Side-chain replacements in a minibinder against the bacterial ferric uptake regulation protein

Target sequence: MARDFWSAELRRVAERLRQSGQRVTRQRLAIFTALARLGGHRTAEEIYELVRTQHPDVNLSTVYRNLDLGVELGLVTQTDLGGGVRRFELVRAERHHHLVCQQCGAVLELEDDLLEPLRAALLERYGFVARMDHFAIFGTCSACRSRSRTAGAPSPT

Starting binder sequence: NREKFREAMEEFLRSFREDMRMIEGLYEYFLEKGDEEGLKDLREAAREMLEDYAKEYKKIVELKKQ

Predicted starting complex, target first:
């Protein structure tokens, strides 16, 4: 039977809310459903605009409170790229990691396999078994690096 | 007019179906776990959802009368 990918995430949301003593309410389901449907990294305003079309009693402050709860419970990841714009993503069941550009806010998916050499090195050198479920590495994307080189003095590095 | 009514009704039915499928999935999950408080929460959420859809339905019907 075919299943929407976000339905598994919503079951995890409901489970985590119950495990933490939180109620599974209509407003919470609506907000996390909107995040699951949009996918990717979304602002609270983007989530709010989707939620309000079907749930007019939900306001932006309610969206923020529930996204913050989601972050606290490990259901949602948050990225602050400066300038006060927070972006939210629903945590998926499978490991995935991100490269985040601090210049333009671009997010690239980083495959878990690329972290295996680091895990092995930590075990070898420190006897440390690393658990890396969701990793964010901040830097500058190739597009921003290209613009910086062409906008400034021609200086290869 | 008739085009606005049709579009609103189609969106209403799409949203309603999606929400009912979500409720069904969570109901089966909480039932399997024997989570009586989860089932109670879900029944309340479902009731509130149905009230909101009833209000939205009334608004859509008013478009037909215009």
């Amino acid at each position: 039977m075919a299943r929407d990918f976000w339905s598994a995430e919503l079951r995890r949301v409901a489970e985590r809310l119950r495990q933490s003593g939180q109620r599974v309410t209509r407003q919470r389901l609506a907000i996390f459903t909107a995040l699951a449907r949009l996918g990717g990294h979304r602002t609270a305003e983007e989530i709010y605009e989707l939620v309000r079309t079907q749930h007019p009693d939900v306001n932006l402050s309610t969206v923020y409170r529930n996204l913050d709860l989601g972050v606290e419970l490990g259901l949602v990841t948050q990225t602050d790229l400066g300038g006060g714009v927070r972006r939210f993503e629903l945590v998926r069941a499978e490991r995935h990691h991100h490269l985040v550009c601090q210049q333009c806010g671009a997010v690239l998916e980083l495959e878990d396999d690329l972290l295996e050499p680091l895990r092995a090195a930590l075990l070898e050198r420190y006897g440390f078994v690393a658990r890396m479920d969701h990793f964010a590495i901040f830097g500058t994307c190739s597009a921003c690096r290209s613009r910086s080189r062409t906008a400034g003095a021609p200086s290869p590095t | 007019n008739r085009e606005k009514f049709r579009e609103a009704m189609e969106e209403f039915l799409r949203s309603f179906r999606e929400d009912m499928r979500m409720i069904e999935g969570l109901y089966e999950y909480f039932l399997e776990k024997g989570d009586e408080e989860g089932l109670k929460d879900l029944r309340e959420a479902a009731r509130e959802m149905l009230e909101d859809y009833a209000k939205e339905y009334k608004k859509i019907v008013e478009l037909k009368k215009q």

The site on the ferric uptake regulation protein combines nonpolar residues, including W6, L10, A14, V24 and L29, with arginines at 11, 18, 23, 26 and 37 and a polar stretch from T53 to D57. The 66-residue binder meets it with two helices. On helix 1, binder M22 and L26 rest against target L29, and binder E18 pairs with target R37. Binder D35, in the loop, pairs with target R18, while binder D41 and D52, on helix 2, pair with target R23 and R26, respectively.

All structures and binding outcomes here are computational estimates, and none has been measured. Each variant is made from, and compared with, the best design so far, called the working design. Residues below belong to the binder unless marked as the target's.

(1) If E37R is applied to the binder, binding is predicted to stay about flat. E37, on helix 2, only grazes target R18, whereas the arginine lies against it. Elsewhere, D52 settles against target R26 and S15 loses its hydrogen bond to target Q54. The added contact at position 37 brings two positive charges together, which may cancel its value. The starting design is retained.

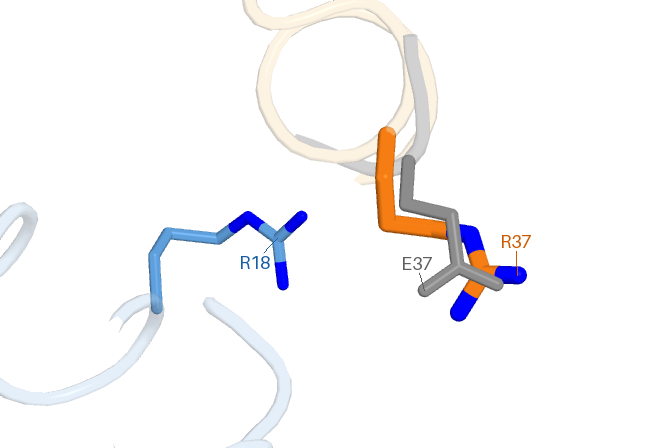
E37R beside target R18, with the old side chain in gray, the new one in orange and the target in blue. Dashes in these pictures mark polar contacts in a single prediction; the text follows the consensus of the predictions, so the two can differ.

(2) The E56L change seems to help predicted binding greatly. E56, on helix 2, has no stable contact with the target, but leucine packs against target Q54. D52 also gains a hydrogen bond to target H55, although R14 comes close to the like-charged target R37. A nonpolar side chain probably extends the interface here by covering a surface that glutamate leaves to water. E56L enters the working design.

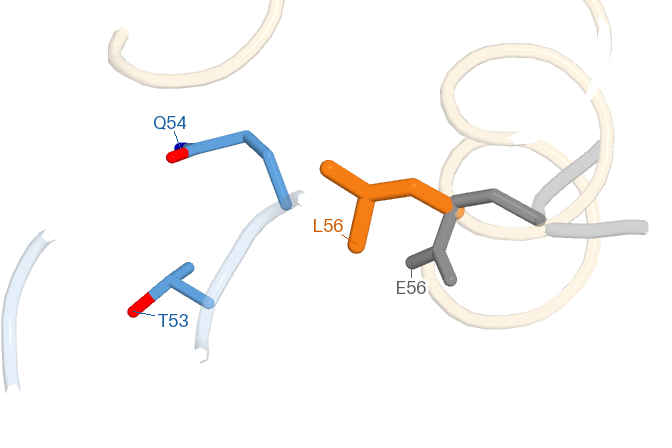
E56L with target T53 and Q54.

(3) Modelling of Y29F against the target places it about level with the working design. Both rings, on helix 1, lie against target R11 and E15. Phenylalanine lacks the hydroxyl that bonds to target E15, but K33 forms a salt bridge to that residue. Either the hydrogen bond matters little or the new pair compensates. Y29 is kept.

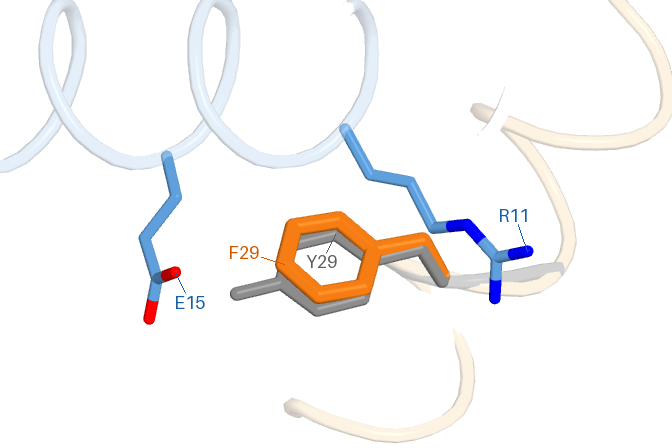
Y29F with target R11 and E15.

(4) With D41Y+L42V applied, binding is expected to fall sharply. On helix 2, D41 contacts target R23 and V24, forming a salt bridge to the first and a hydrogen bond to the backbone of the second, while L42 only brushes target L29. The variant cannot be placed reliably on the target, so its contacts are unknown. Exchanging a small acidic anchor for a bulky ring is a plausible cause, but the two replacements are not separated. Both are dropped.

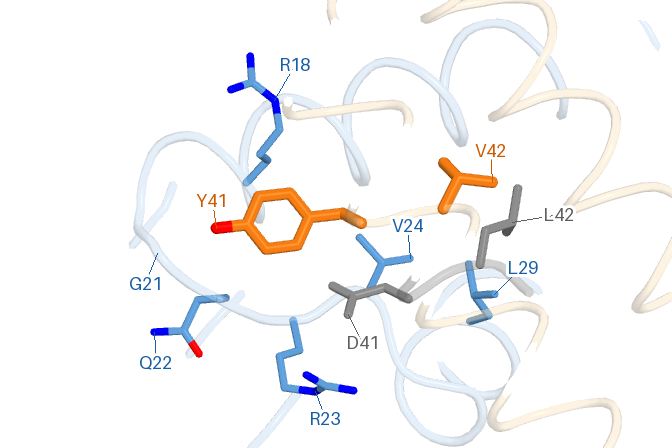
D41Y+L42V with target R18, R23, V24, L29 and neighbouring residues.

(5) The R21A change appears to do little to predicted binding. R21, on helix 1, makes only glancing contact with target R3, and alanine does the same with target A2. The long side chain therefore seems dispensable, but removing it brings no clear gain, and the replacement is not adopted.

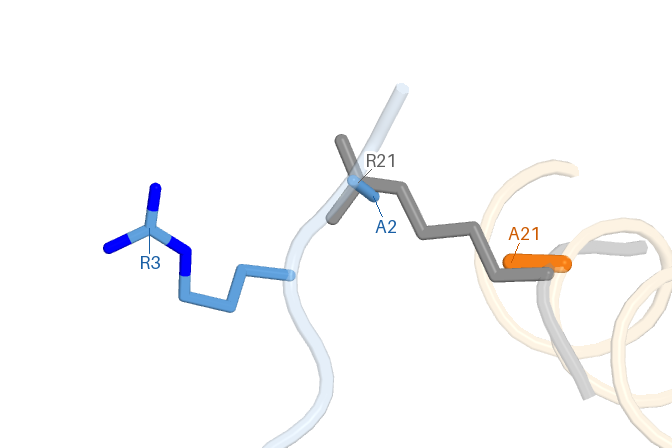
R21A with target A2 and R3.

(6) The prediction for D52V puts it roughly even with the working design. Valine still packs against target R26, but gives up the salt bridge to it and the hydrogen bond to target H55. It also removes a negative charge near target D57, which may offset those losses. D52 stays.

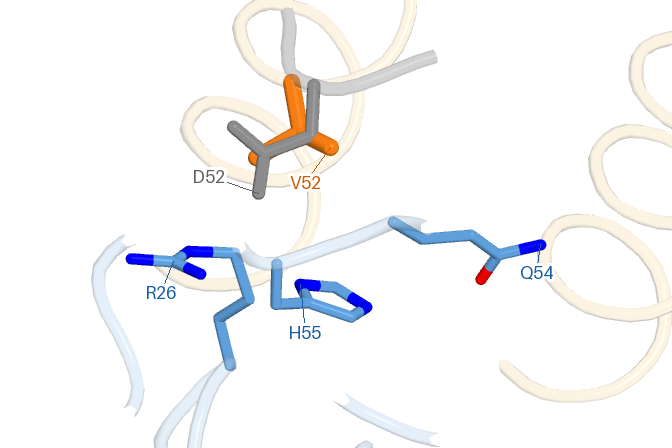
D52V with target R26, Q54 and H55.

(7) If D41S+D52N is introduced, predicted binding goes down. Serine preserves the hydrogen bond to the backbone of target V24, but loses the packing there and the salt bridge to target R23. Asparagine exchanges the contacts with target R26 and H55 for a hydrogen bond to the backbone of target Q54. Elsewhere, E18 and F30 gain packing and Y29 loses its bond to target E15. Since D52V tolerates loss of charge, suspicion falls on position 41, although neither replacement is tested alone. The pair is discarded.

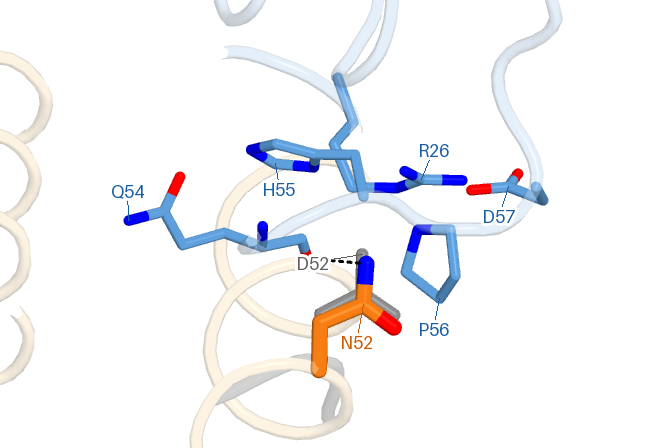
D52N with target R26 and Q54 through D57.

(8) The L42Y change seems to hurt modelled binding severely. L42 has only marginal contact with target L29, yet the tyrosine variant yields no dependable bound arrangement. Lost contact can hardly explain this. The larger, more polar ring may crowd the interface or disturb packing between the binder's helices. Leucine is retained.

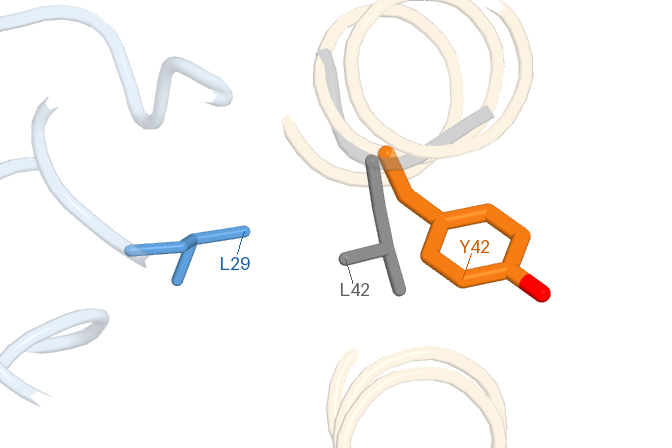
L42Y with target L29.

(9) Modelling places E18Y about level with the working design. E18 lies against target W6 and forms a salt bridge with target R37, whereas tyrosine simply packs against that arginine. Aromatic rings can associate favorably with arginine, so one interaction may substitute for another. E18 is kept.

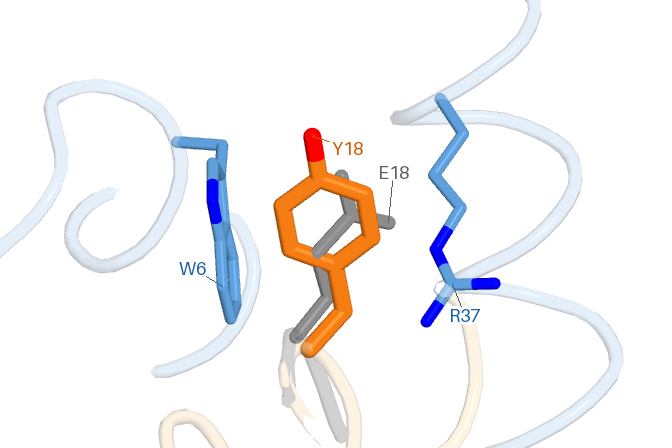
E18Y with target W6 and R37.

(10) If F30P is applied, binding is predicted to drop steeply. F30, on helix 1, rests against target R18, and the proline variant has no trustworthy placement. Proline both removes the aromatic surface and lacks the amide hydrogen needed for helical hydrogen bonding, so the damage may involve the fold as well as the contact. F30 stays.

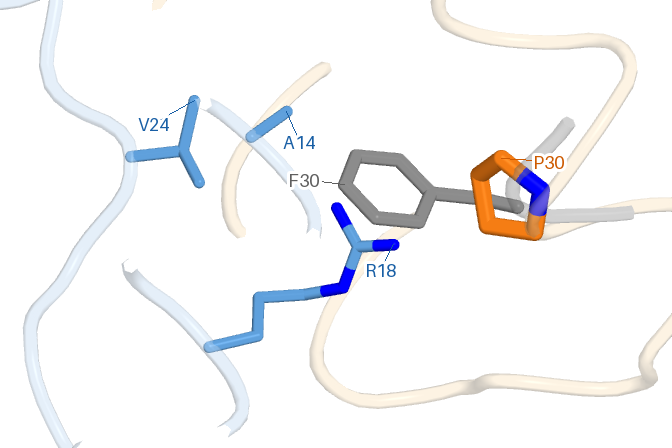
F30P with target A14, R18 and V24.

(11) The E48Q+M49Q change appears to weaken predicted binding greatly. On helix 2, Q48 still lies against target R26 but loses the glutamate's salt bridge. M49 packs against target R26 and L29, whereas Q49 contacts target H55 instead. The loss of charge pairing, of nonpolar packing or of both could be responsible. Neither replacement is carried forward.

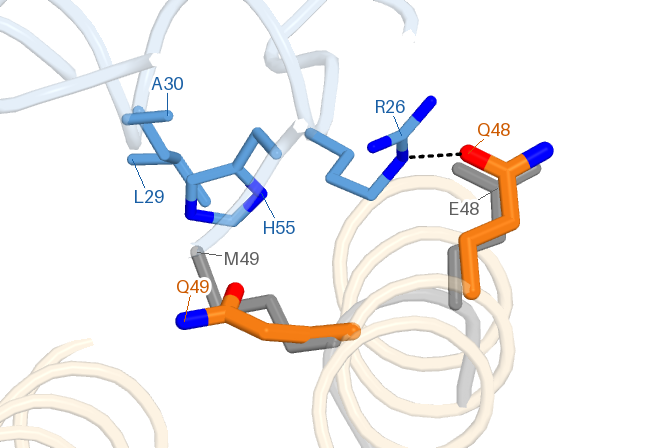
E48Q+M49Q with target R26, L29, A30 and H55.

(12) The calculation places L26Q far below the working design. L26 sits against target A14, L29 and R11, and with glutamine no reliable complex emerges. A polar amide on this largely nonpolar patch would probably shed water without finding enough hydrogen-bond partners. L26 is retained.

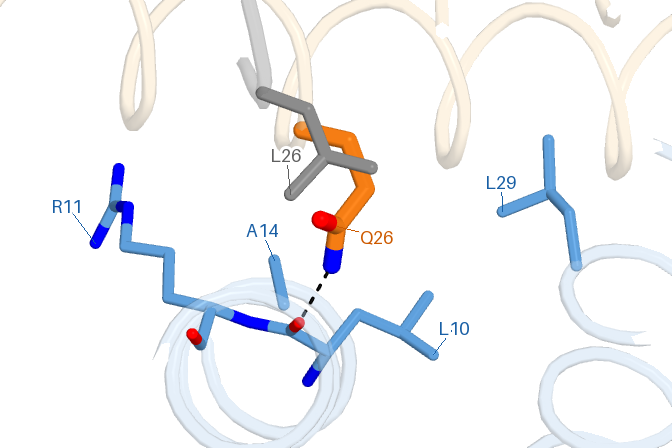
L26Q with target L10, R11, A14 and L29.

(13) With S15G applied, binding is expected to stay about the same. In the working design, S15 on helix 1 has a backbone hydrogen bond with target R37. Glycine only skims target Q54, while M49 gains contact with target H55. Serine thus seems to contribute little, and glycine is not adopted.

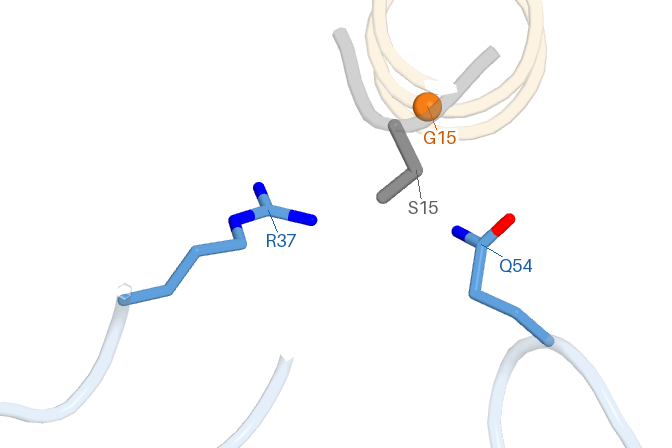
S15G with target R37 and Q54.

(14) The S15L+R21E change seems to help predicted binding. Leucine keeps the backbone hydrogen bond with target R37 and adds packing against target R37 and Q54. E21 makes no persistent contact. The added nonpolar surface is the more visible explanation, but a more negative binder may also suit this arginine-rich site, so neither replacement can take sole credit. Both enter the working design.

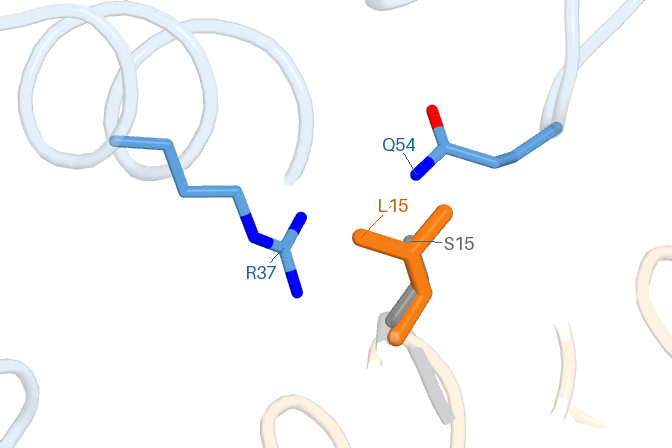
S15L with target R37 and Q54.

(15) Modelling of M49R puts it far below the working design. Methionine lies against target R26. Arginine instead packs against target H55 and forms hydrogen bonds to it and to the backbone of target Q54. E18 and D52 also lose packing against target W6 and H55, respectively. Repulsion from target R26 may contribute, and the similar shift of Q49 in variant 11 suggests that polar contacts are a poor substitute for the methionine's packing. M49 stays.

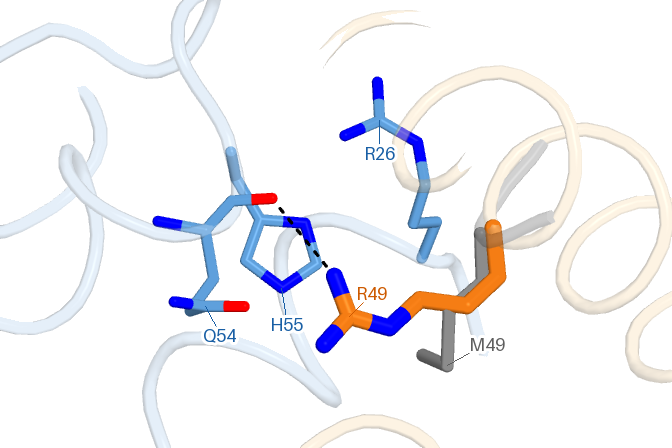
M49R with target R26, Q54 and H55.

(16) If L31K+L42I is introduced, predicted binding remains about flat. Position 31, on helix 1, has no lasting target contact with either side chain, and isoleucine brushes target V24 and L29 just as L42 does. Taken with L42Y, this suggests that position 42 accommodates an aliphatic residue of leucine's size. The pair is not adopted.

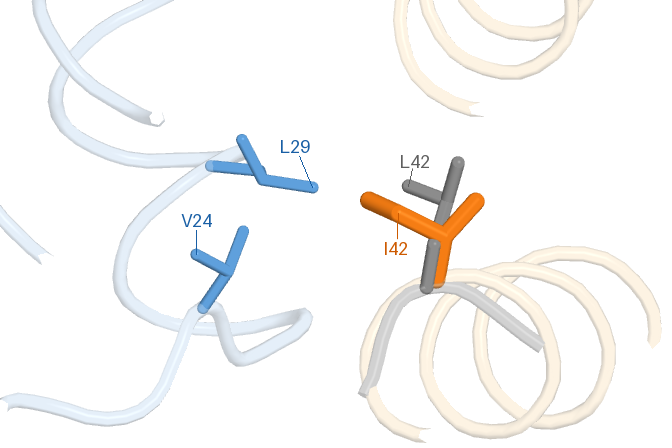
L42I with target V24 and L29.

(17) The K65E change seems to do essentially nothing to computed binding. Position 65 lies at the end of helix 2, where neither side chain engages the target. Added negative charge has no evident value at this distance, and K65 is kept.

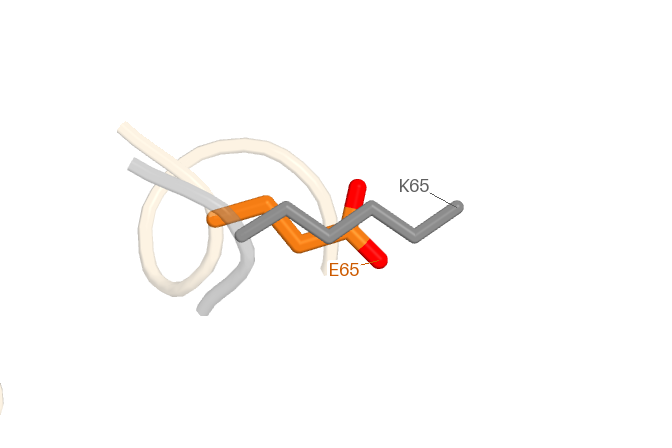
K65E, with no target residue near enough to be drawn.

The best design overall carries S15L+R21E+E56L. Its interface is modelled with confidence, and it is predicted to bind far better than the starting design.

Final binder sequence: NREKFREAMEEFLRLFREDMEMIEGLYEYFLEKGDEEGLKDLREAAREMLEDYAKLYKKIVELKKQ

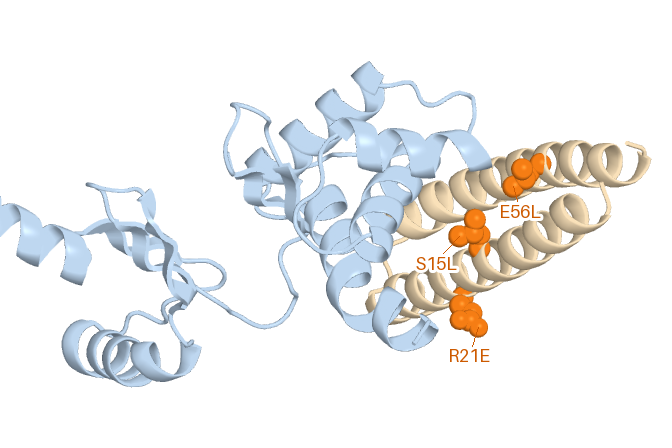
The final complex, with the target in pale blue, the binder in pale orange and the side chains that differ from the start as orange spheres.

The predictions favor a binder with a nonpolar center and acidic partners for the target's arginines. M22 and L26 cover the patch around target L10, A14 and L29, with F30 against target R18 and M49 against target R26. Leucines near target Q54 are favored, most clearly at position 56, and also at position 15 when accompanied by R21E. Among the acids, D41 facing target R23 and E48 facing target R26 appear worth preserving, although the evidence for each comes from paired replacements. The salt bridges of E18 and D52 can each be given up where the new side chain packs against the same arginine, and position 29 accepts either tyrosine or phenylalanine.

The predictions disfavor a polar side chain at position 26, a positive or possibly any polar one at 49, proline at 30 and a bulky ring at 42. The replacements tried at peripheral positions 31, 37 and 65 offer no predicted gain.